Antibody variants against the carrier domain of tyrocidine synthase 3

The target is the carrier domain of tyrocidine synthase 3 from Brevibacillus parabrevis: APRNATEQQLAAIWQEVLGVEPIGITDQFFELGGHSLKATLLIAKVYEYMQIELPLNLIFQYPTIEKVADFITHKR

The starting antibody Fv, with heavy (HC) and light (LC) chains each numbered sequentially: VH: QVQLVQSGAEVKKPGASVKVSCKAFGYTFTGYLIHWVRQAPGQGLEWVGWINPYFGETNYAQKFQGRVTMTRDTSISTAYMELSRLRSDDTAVYYCARLSTPPLGVDIWGQGTMVTVSS VL: DIQMTQSPSSVSASVGDRVTIACRASESVGTILNWYQQRPGKAPQLLIYAASRLHSGVPSRFSGSGSGTDFTLTINSLQPEDFATYYCQQIQGNPLTFGGGTKLEIK

Backbone model:
Amino acid sequence: APRNATEQQLAAIWQEVLGVEPIGITDQFFELGGHSLKATLLIAKVYEYMQIELPLNLIFQYPTIEKVADFITHKR
Amino acid sequence: QVQLVQSGAEVKKPGASVKVSCKAFGYTFTGYLIHWVRQAPGQGLEWVGWINPYFGETNYAQKFQGRVTMTRDTSISTAYMELSRLRSDDTAVYYCARLSTPPLGVDIWGQGTMVTVSS
Amino acid sequence: DIQMTQSPSSVSASVGDRVTIACRASESVGTILNWYQQRPGKAPQLLIYAASRLHSGVPSRFSGSGSGTDFTLTINSLQPEDFATYYCQQIQGNPLTFGGGTKLEIK
């Protein structure tokens, strides 16, 4: 389950892009039906909703909400 | 400047193959999907597929499955589309284009490559 | 596959007119819909993204609206340089389908 505001926002975006709920913070993006186009859509929505620009390859390297949230927190 | 520059026009006979190149300038090549779109003379735009230059993952329109191969060489920031077993109805201008985020749009288009298939 | 249907297929209009072009998706694409302008002999150019946002450098006489399945491109006060073919495209899911195009002819 999401543990903070960043993880809650990311979970909502994950659910919107993948069309799957509920989503756990350790669930793998690509095991839930993700692929490169959906990753591009995800990055665009993170920018739109959170004003954070993420590189496309981040999702391939860190394919969970927990790890992406950690990246965002430590990047700042 | 951000741009995509494609290889020159090709004239091919039916049954041959063509490989079109698309070189990226002014941005991080592996950071965006590259789309291939074609347009037969006097016709609309037809999506052929995309490649993720980072991993080489591809997705092709069903009508091209088995005949199209999209590849890239990241060392020279170049994407390729190869179409085999050419037919006269493959005659078209072939575009490569970048899908950007942000914006979520196909914002940079190559100049197009005319491929003519005639006997 | 998500089919995109544009209407009309062509339109003739005078300089200064308002022109409206419709695009309908066979299933919801949210706002993940783009519009392109293609002048004769040129590559397409991004005009509008996310259904309603103008791409950099696009004149304010262009506007887009819609969400879900029904989308509209509007050109206010048509100019001679707007003579082109316009395409919608959804990017919500593979295959990334285009509408059939709308050819705008200036009288």

All structures and outcomes here are predictions from a structural model, plausible but never measured.

1. Does combining proline in place of HC Tyr54, isoleucine in place of HC Thr58 and phenylalanine in place of HC Leu99 disrupt association with the target? Prediction: Yes, severely. Originally, HC Tyr54 lies against target Asn57 and hydrogen-bonds to target Gln61, HC Leu99 meets target Thr40, and HC Thr58 makes no lasting contact. The variant has no reliable bound structure, so the cause is uncertain. The starting design remains the baseline.

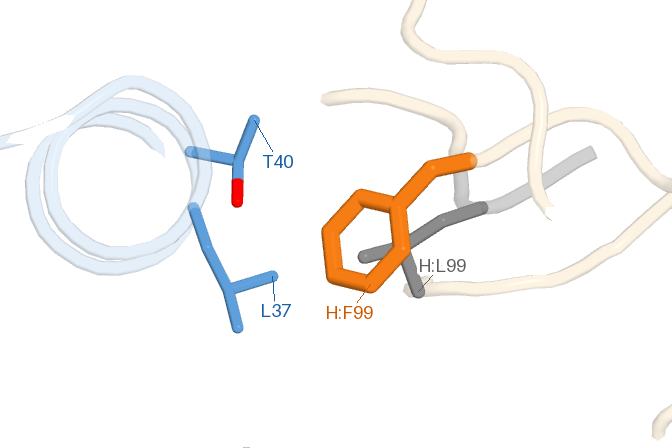
Phenylalanine (orange) in place of HC Leu99 (gray), with target Leu37 and Thr40 (blue). Throughout, dashed lines are the polar contacts of just the one model drawn; the text counts only contacts that most of the models share.

2. Is the variant with lysine in place of HC Leu33, methionine in place of HC Leu99 and isoleucine in place of LC Asn94 expected to strengthen or weaken binding? Prediction: To weaken it greatly. The model cannot place this variant with confidence. HC Leu33 normally rests on target Ser36 and Leu37, where burying a charge could be costly, though the other replacements may contribute.

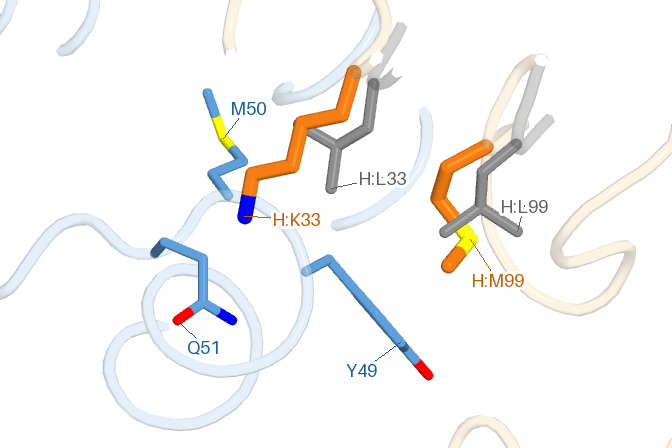
Lysine in place of HC Leu33 and methionine in place of HC Leu99, with target Tyr49, Met50 and Gln51, the old binder overlaid on the new pose.

3. Any binding penalty from aspartate in place of HC Asn52, isoleucine in place of HC Phe55 and serine in place of LC Asn94? Prediction: None, and no bonus either. The aspartate keeps the hydrogen bond to target Ser36, and the isoleucine still covers target Phe60, so similar chemistry seems to do similar work. Contacts gained elsewhere bring no net benefit, and the baseline stands.

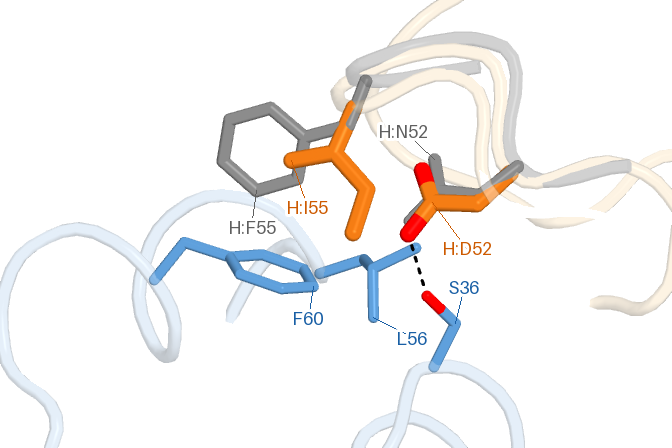
Aspartate in place of HC Asn52 and isoleucine in place of HC Phe55, with target Ser36, Leu56 and Phe60.

4. Can you tell whether phenylalanine in place of HC Asn52, arginine in place of HC Thr101 and leucine in place of LC Gln92 damage the interface? Prediction: Yes, binding likely suffers badly. No dependable complex emerges. Phenylalanine cannot reproduce the hydrogen bond to target Ser36, and a long, charged arginine may fit poorly where threonine meets target Thr40 and Ala44, but neither effect is isolated.

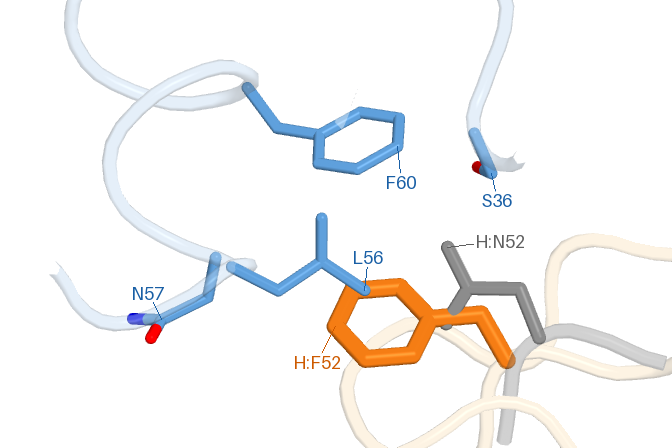
Phenylalanine in place of HC Asn52, with target Ser36, Leu56, Asn57 and Phe60.

5. Does the antibody bind better with proline in place of HC Thr101, valine in place of HC Pro102 and tyrosine in place of LC Ile32? Prediction: Yes, better. The proline keeps target Thr40 and trades Ala44 for Ile43, while the valine retains target Tyr47 and Glu53. The tyrosine settles against target Leu41, which isoleucine only grazed. Fuller coverage of this hydrophobic helix face may explain the gain, and all three enter the baseline.

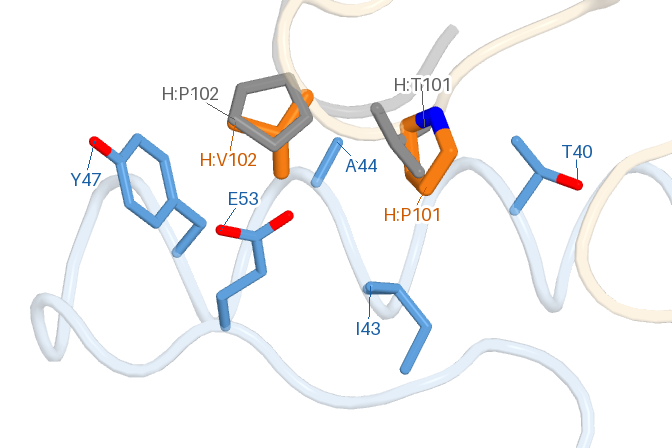
Proline in place of HC Thr101 and valine in place of HC Pro102, with target Thr40, Ile43, Ala44, Tyr47 and Glu53.

6. Does tryptophan in place of HC Gly31 disrupt association? Prediction: Yes, association is disrupted. Glycine only brushes target Leu56, whereas tryptophan leans on target Pro55 and hydrogen-bonds to target Asn57. However, HC Val102 loses target Glu53. The bulky ring may win local contacts at the expense of the overall fit.

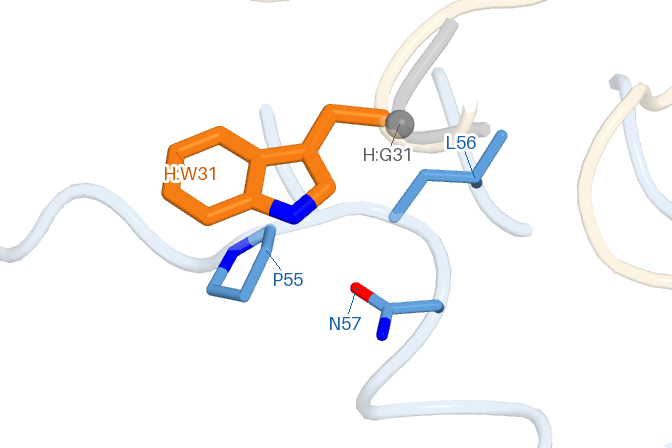
Tryptophan in place of HC Gly31, with target Pro55, Leu56 and Asn57.

7. Is valine in place of HC Phe55 expected to strengthen or weaken binding? Prediction: To strengthen it. Both side chains contact target Phe60, and HC Asn52 actually loses its contact with that ring, so the contacts do not explain the gain. Perhaps a compact hydrophobic group fits there more easily. The valine joins the baseline.

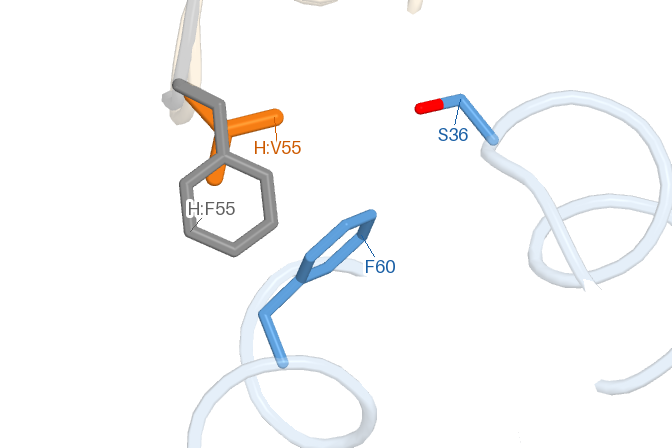
Valine in place of HC Phe55, with target Ser36 and Phe60.

8. Any binding penalty from tryptophan in place of HC Leu33, threonine in place of HC Tyr54 and serine in place of LC Tyr32? Prediction: Yes, a heavy one. The model finds no trustworthy arrangement. Tryptophan may crowd target Ser36, while the small replacements remove one ring from target Asn57, Phe60 and Gln61 and another from target Leu41 and Lys45.

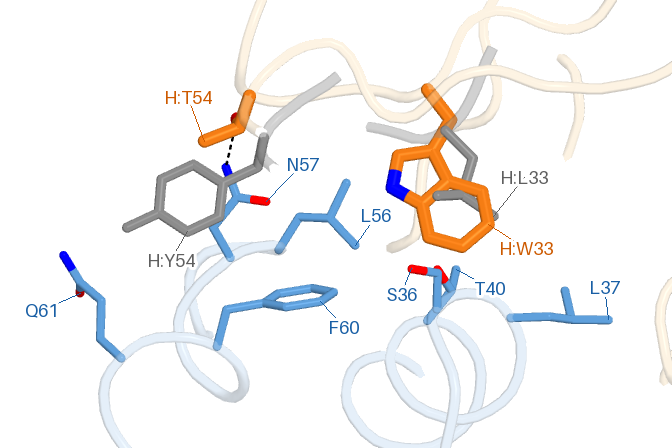
Tryptophan in place of HC Leu33 and threonine in place of HC Tyr54, with target Ser36, Leu37, Asn57, Phe60 and Gln61.

9. Would you say that glutamate in place of HC Gly31, arginine in place of HC Asp107 and lysine in place of LC Gln92 damage the interface? Prediction: No, binding likely holds. These positions touch the target faintly at most, which may be why their charges matter little. HC Tyr54 loses its hydrogen bond to target Gln61, while HC Leu33 picks up target Leu37. The baseline is unchanged.

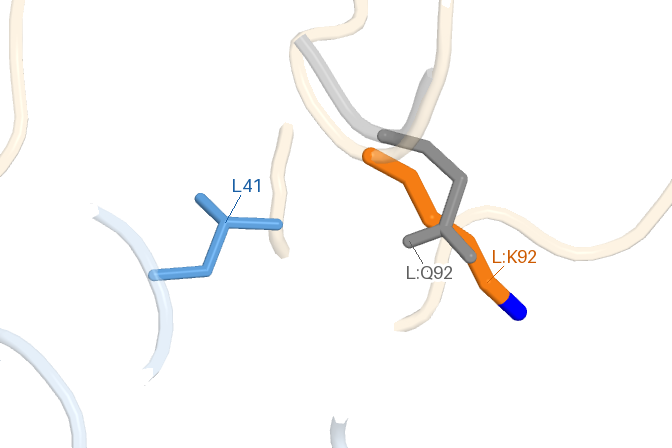
Lysine in place of LC Gln92, with target Leu41.

10. Does the antibody bind better with glutamine in place of HC Asn52, isoleucine in place of HC Tyr54 and threonine in place of LC Arg53? Prediction: No, worse. Both new HC residues lie against target Phe60, but their predecessors' hydrogen bonds to target Ser36 and Gln61 vanish, as does the salt bridge from LC Arg53 to target Glu48. Packing apparently fails to compensate for these combined polar losses.

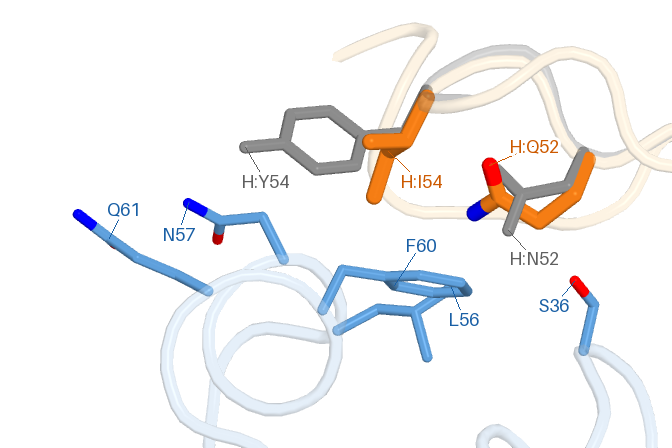
Isoleucine in place of HC Tyr54 and glutamine in place of HC Asn52, with target Ser36, Leu56, Asn57, Phe60 and Gln61.

11. Does phenylalanine in place of HC Val106 disrupt association? Prediction: No, association is essentially unaffected. Neither side chain steadily touches the target. Shifts elsewhere seem to cancel, including a hydrogen bond gained between LC Tyr32 and target Lys45 and a contact lost between LC Leu96 and target Leu37. The replacement is not kept.

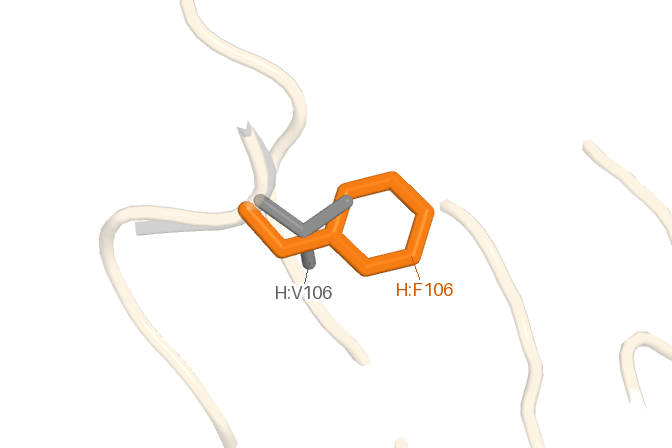
Phenylalanine in place of HC Val106, with no target residue near enough to show.

12. Should aspartate in place of HC Gly31, phenylalanine in place of HC Tyr54 and serine in place of LC Asn94 strengthen or weaken binding? Prediction: They weaken it. Phenylalanine still meets target Asn57 and Phe60 but lacks the hydroxyl that bonds to Gln61. Step 9 tolerates losing that bond, so the two peripheral replacements, or LC Leu96 parting from target Leu37, may share responsibility.

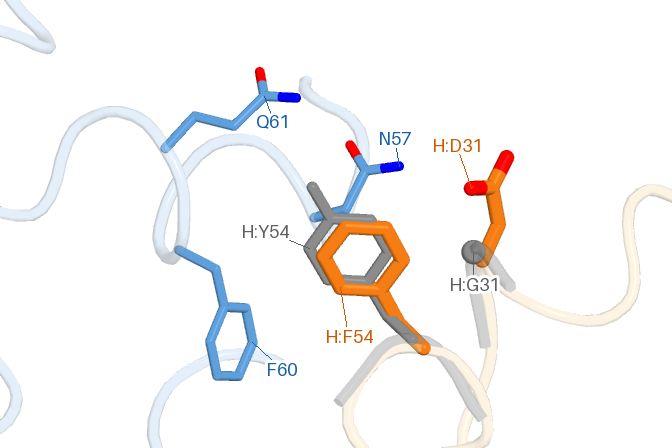
Phenylalanine in place of HC Tyr54 and aspartate in place of HC Gly31, with target Asn57, Phe60 and Gln61.

13. Any binding penalty from serine in place of HC Leu33, phenylalanine in place of HC Pro101 and isoleucine in place of LC Gly93? Prediction: Yes, a large one. The phenylalanine reaches further than proline, adding target Ala44 and Leu56. Yet the serine gives up target Ser36, HC Trp50 loses target Leu37, and HC Val102 loses target Glu53. Shrinking one central side chain while enlarging another may unseat the antibody.

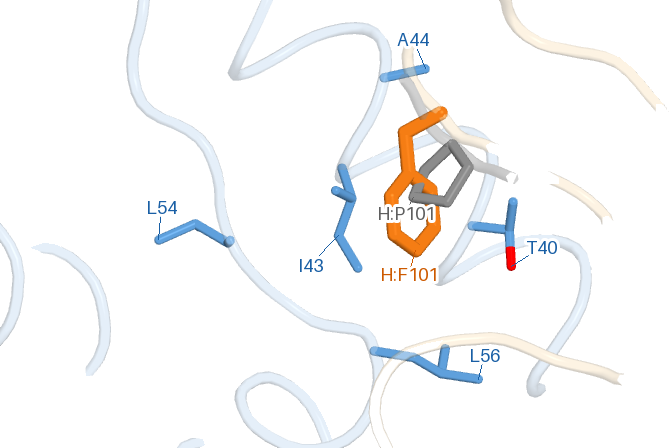
Phenylalanine in place of HC Pro101, with target Thr40, Ile43, Ala44, Leu54 and Leu56.

14. Can you tell whether phenylalanine in place of HC Asn52, asparagine in place of LC Gln92 and aspartate in place of LC Gly93 damage the interface? Prediction: No, binding likely holds. The ring spreads across target Ser36, Leu56, Asn57 and Phe60, perhaps offsetting lost hydrogen bonds to Ser36 and Gln61. This suggests that the same phenylalanine does not by itself explain step 4, although the backgrounds differ. The baseline stays.

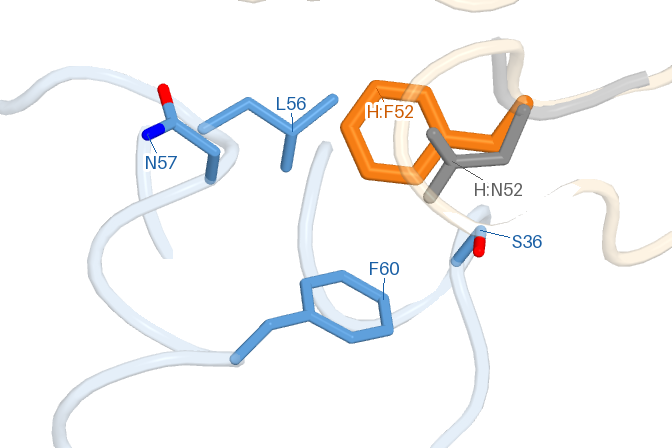
Phenylalanine in place of HC Asn52, with target Ser36, Leu56, Asn57 and Phe60.

15. Does the antibody bind better with methionine in place of HC Val106, lysine in place of LC Gln92 and aspartate in place of LC Gly93? Prediction: Yes, slightly better. The methionine has no stable target contact, and the LC pair still only skims target Leu37 and Leu41. HC Pro101 gains target Ala44, so the benefit may be indirect. All three are kept.

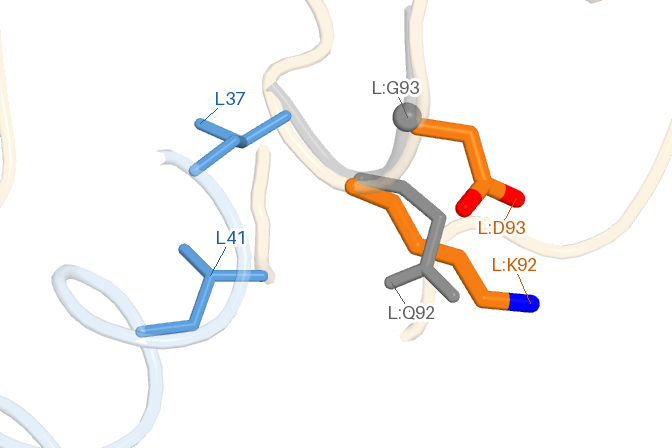
Lysine in place of LC Gln92 and aspartate in place of LC Gly93, with target Leu37 and Leu41.

The best design combines steps 5, 7 and 15 and is predicted to bind far better than the start: VH: QVQLVQSGAEVKKPGASVKVSCKAFGYTFTGYLIHWVRQAPGQGLEWVGWINPYVGETNYAQKFQGRVTMTRDTSISTAYMELSRLRSDDTAVYYCARLSPVPLGMDIWGQGTMVTVSS VL: DIQMTQSPSSVSASVGDRVTIACRASESVGTYLNWYQQRPGKAPQLLIYAASRLHSGVPSRFSGSGSGTDFTLTINSLQPEDFATYYCQQIKDNPLTFGGGTKLEIK

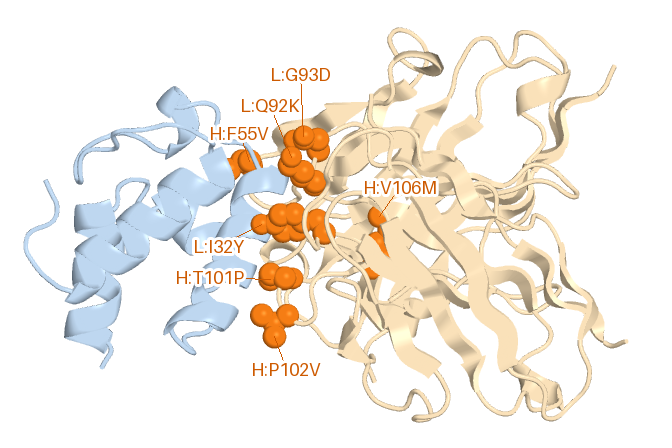
The final complex, with the target pale blue, the antibody pale orange and side chains that differ from the start as orange spheres.

What, then, does this target want? Along its helix from Ser36 to Glu48, the predictions favor broad hydrophobic cover: HC Leu33, HC Trp50 and LC Leu96 around target Ser36 and Leu37; HC Leu99, Pro101 and Val102 over target Thr40, Ile43, Ala44 and Tyr47; and HC Leu104 and LC Tyr32 against target Leu41. At target Phe60, they favor a compact valine at HC 55 beside a tyrosine at HC 54. Polar partners complete the modelled interface, with HC Asn52 and Glu57 bonding to target Ser36 and LC Arg53 pairing with target Glu48.

The predictions disfavor tryptophan at HC 31. They also disfavor every variant that replaces HC Leu33, Tyr54 or Leu99 or puts a large side chain at HC 101, although those changes always come with others. Overall, they favor preserving the central fit over adding contacts through bulk.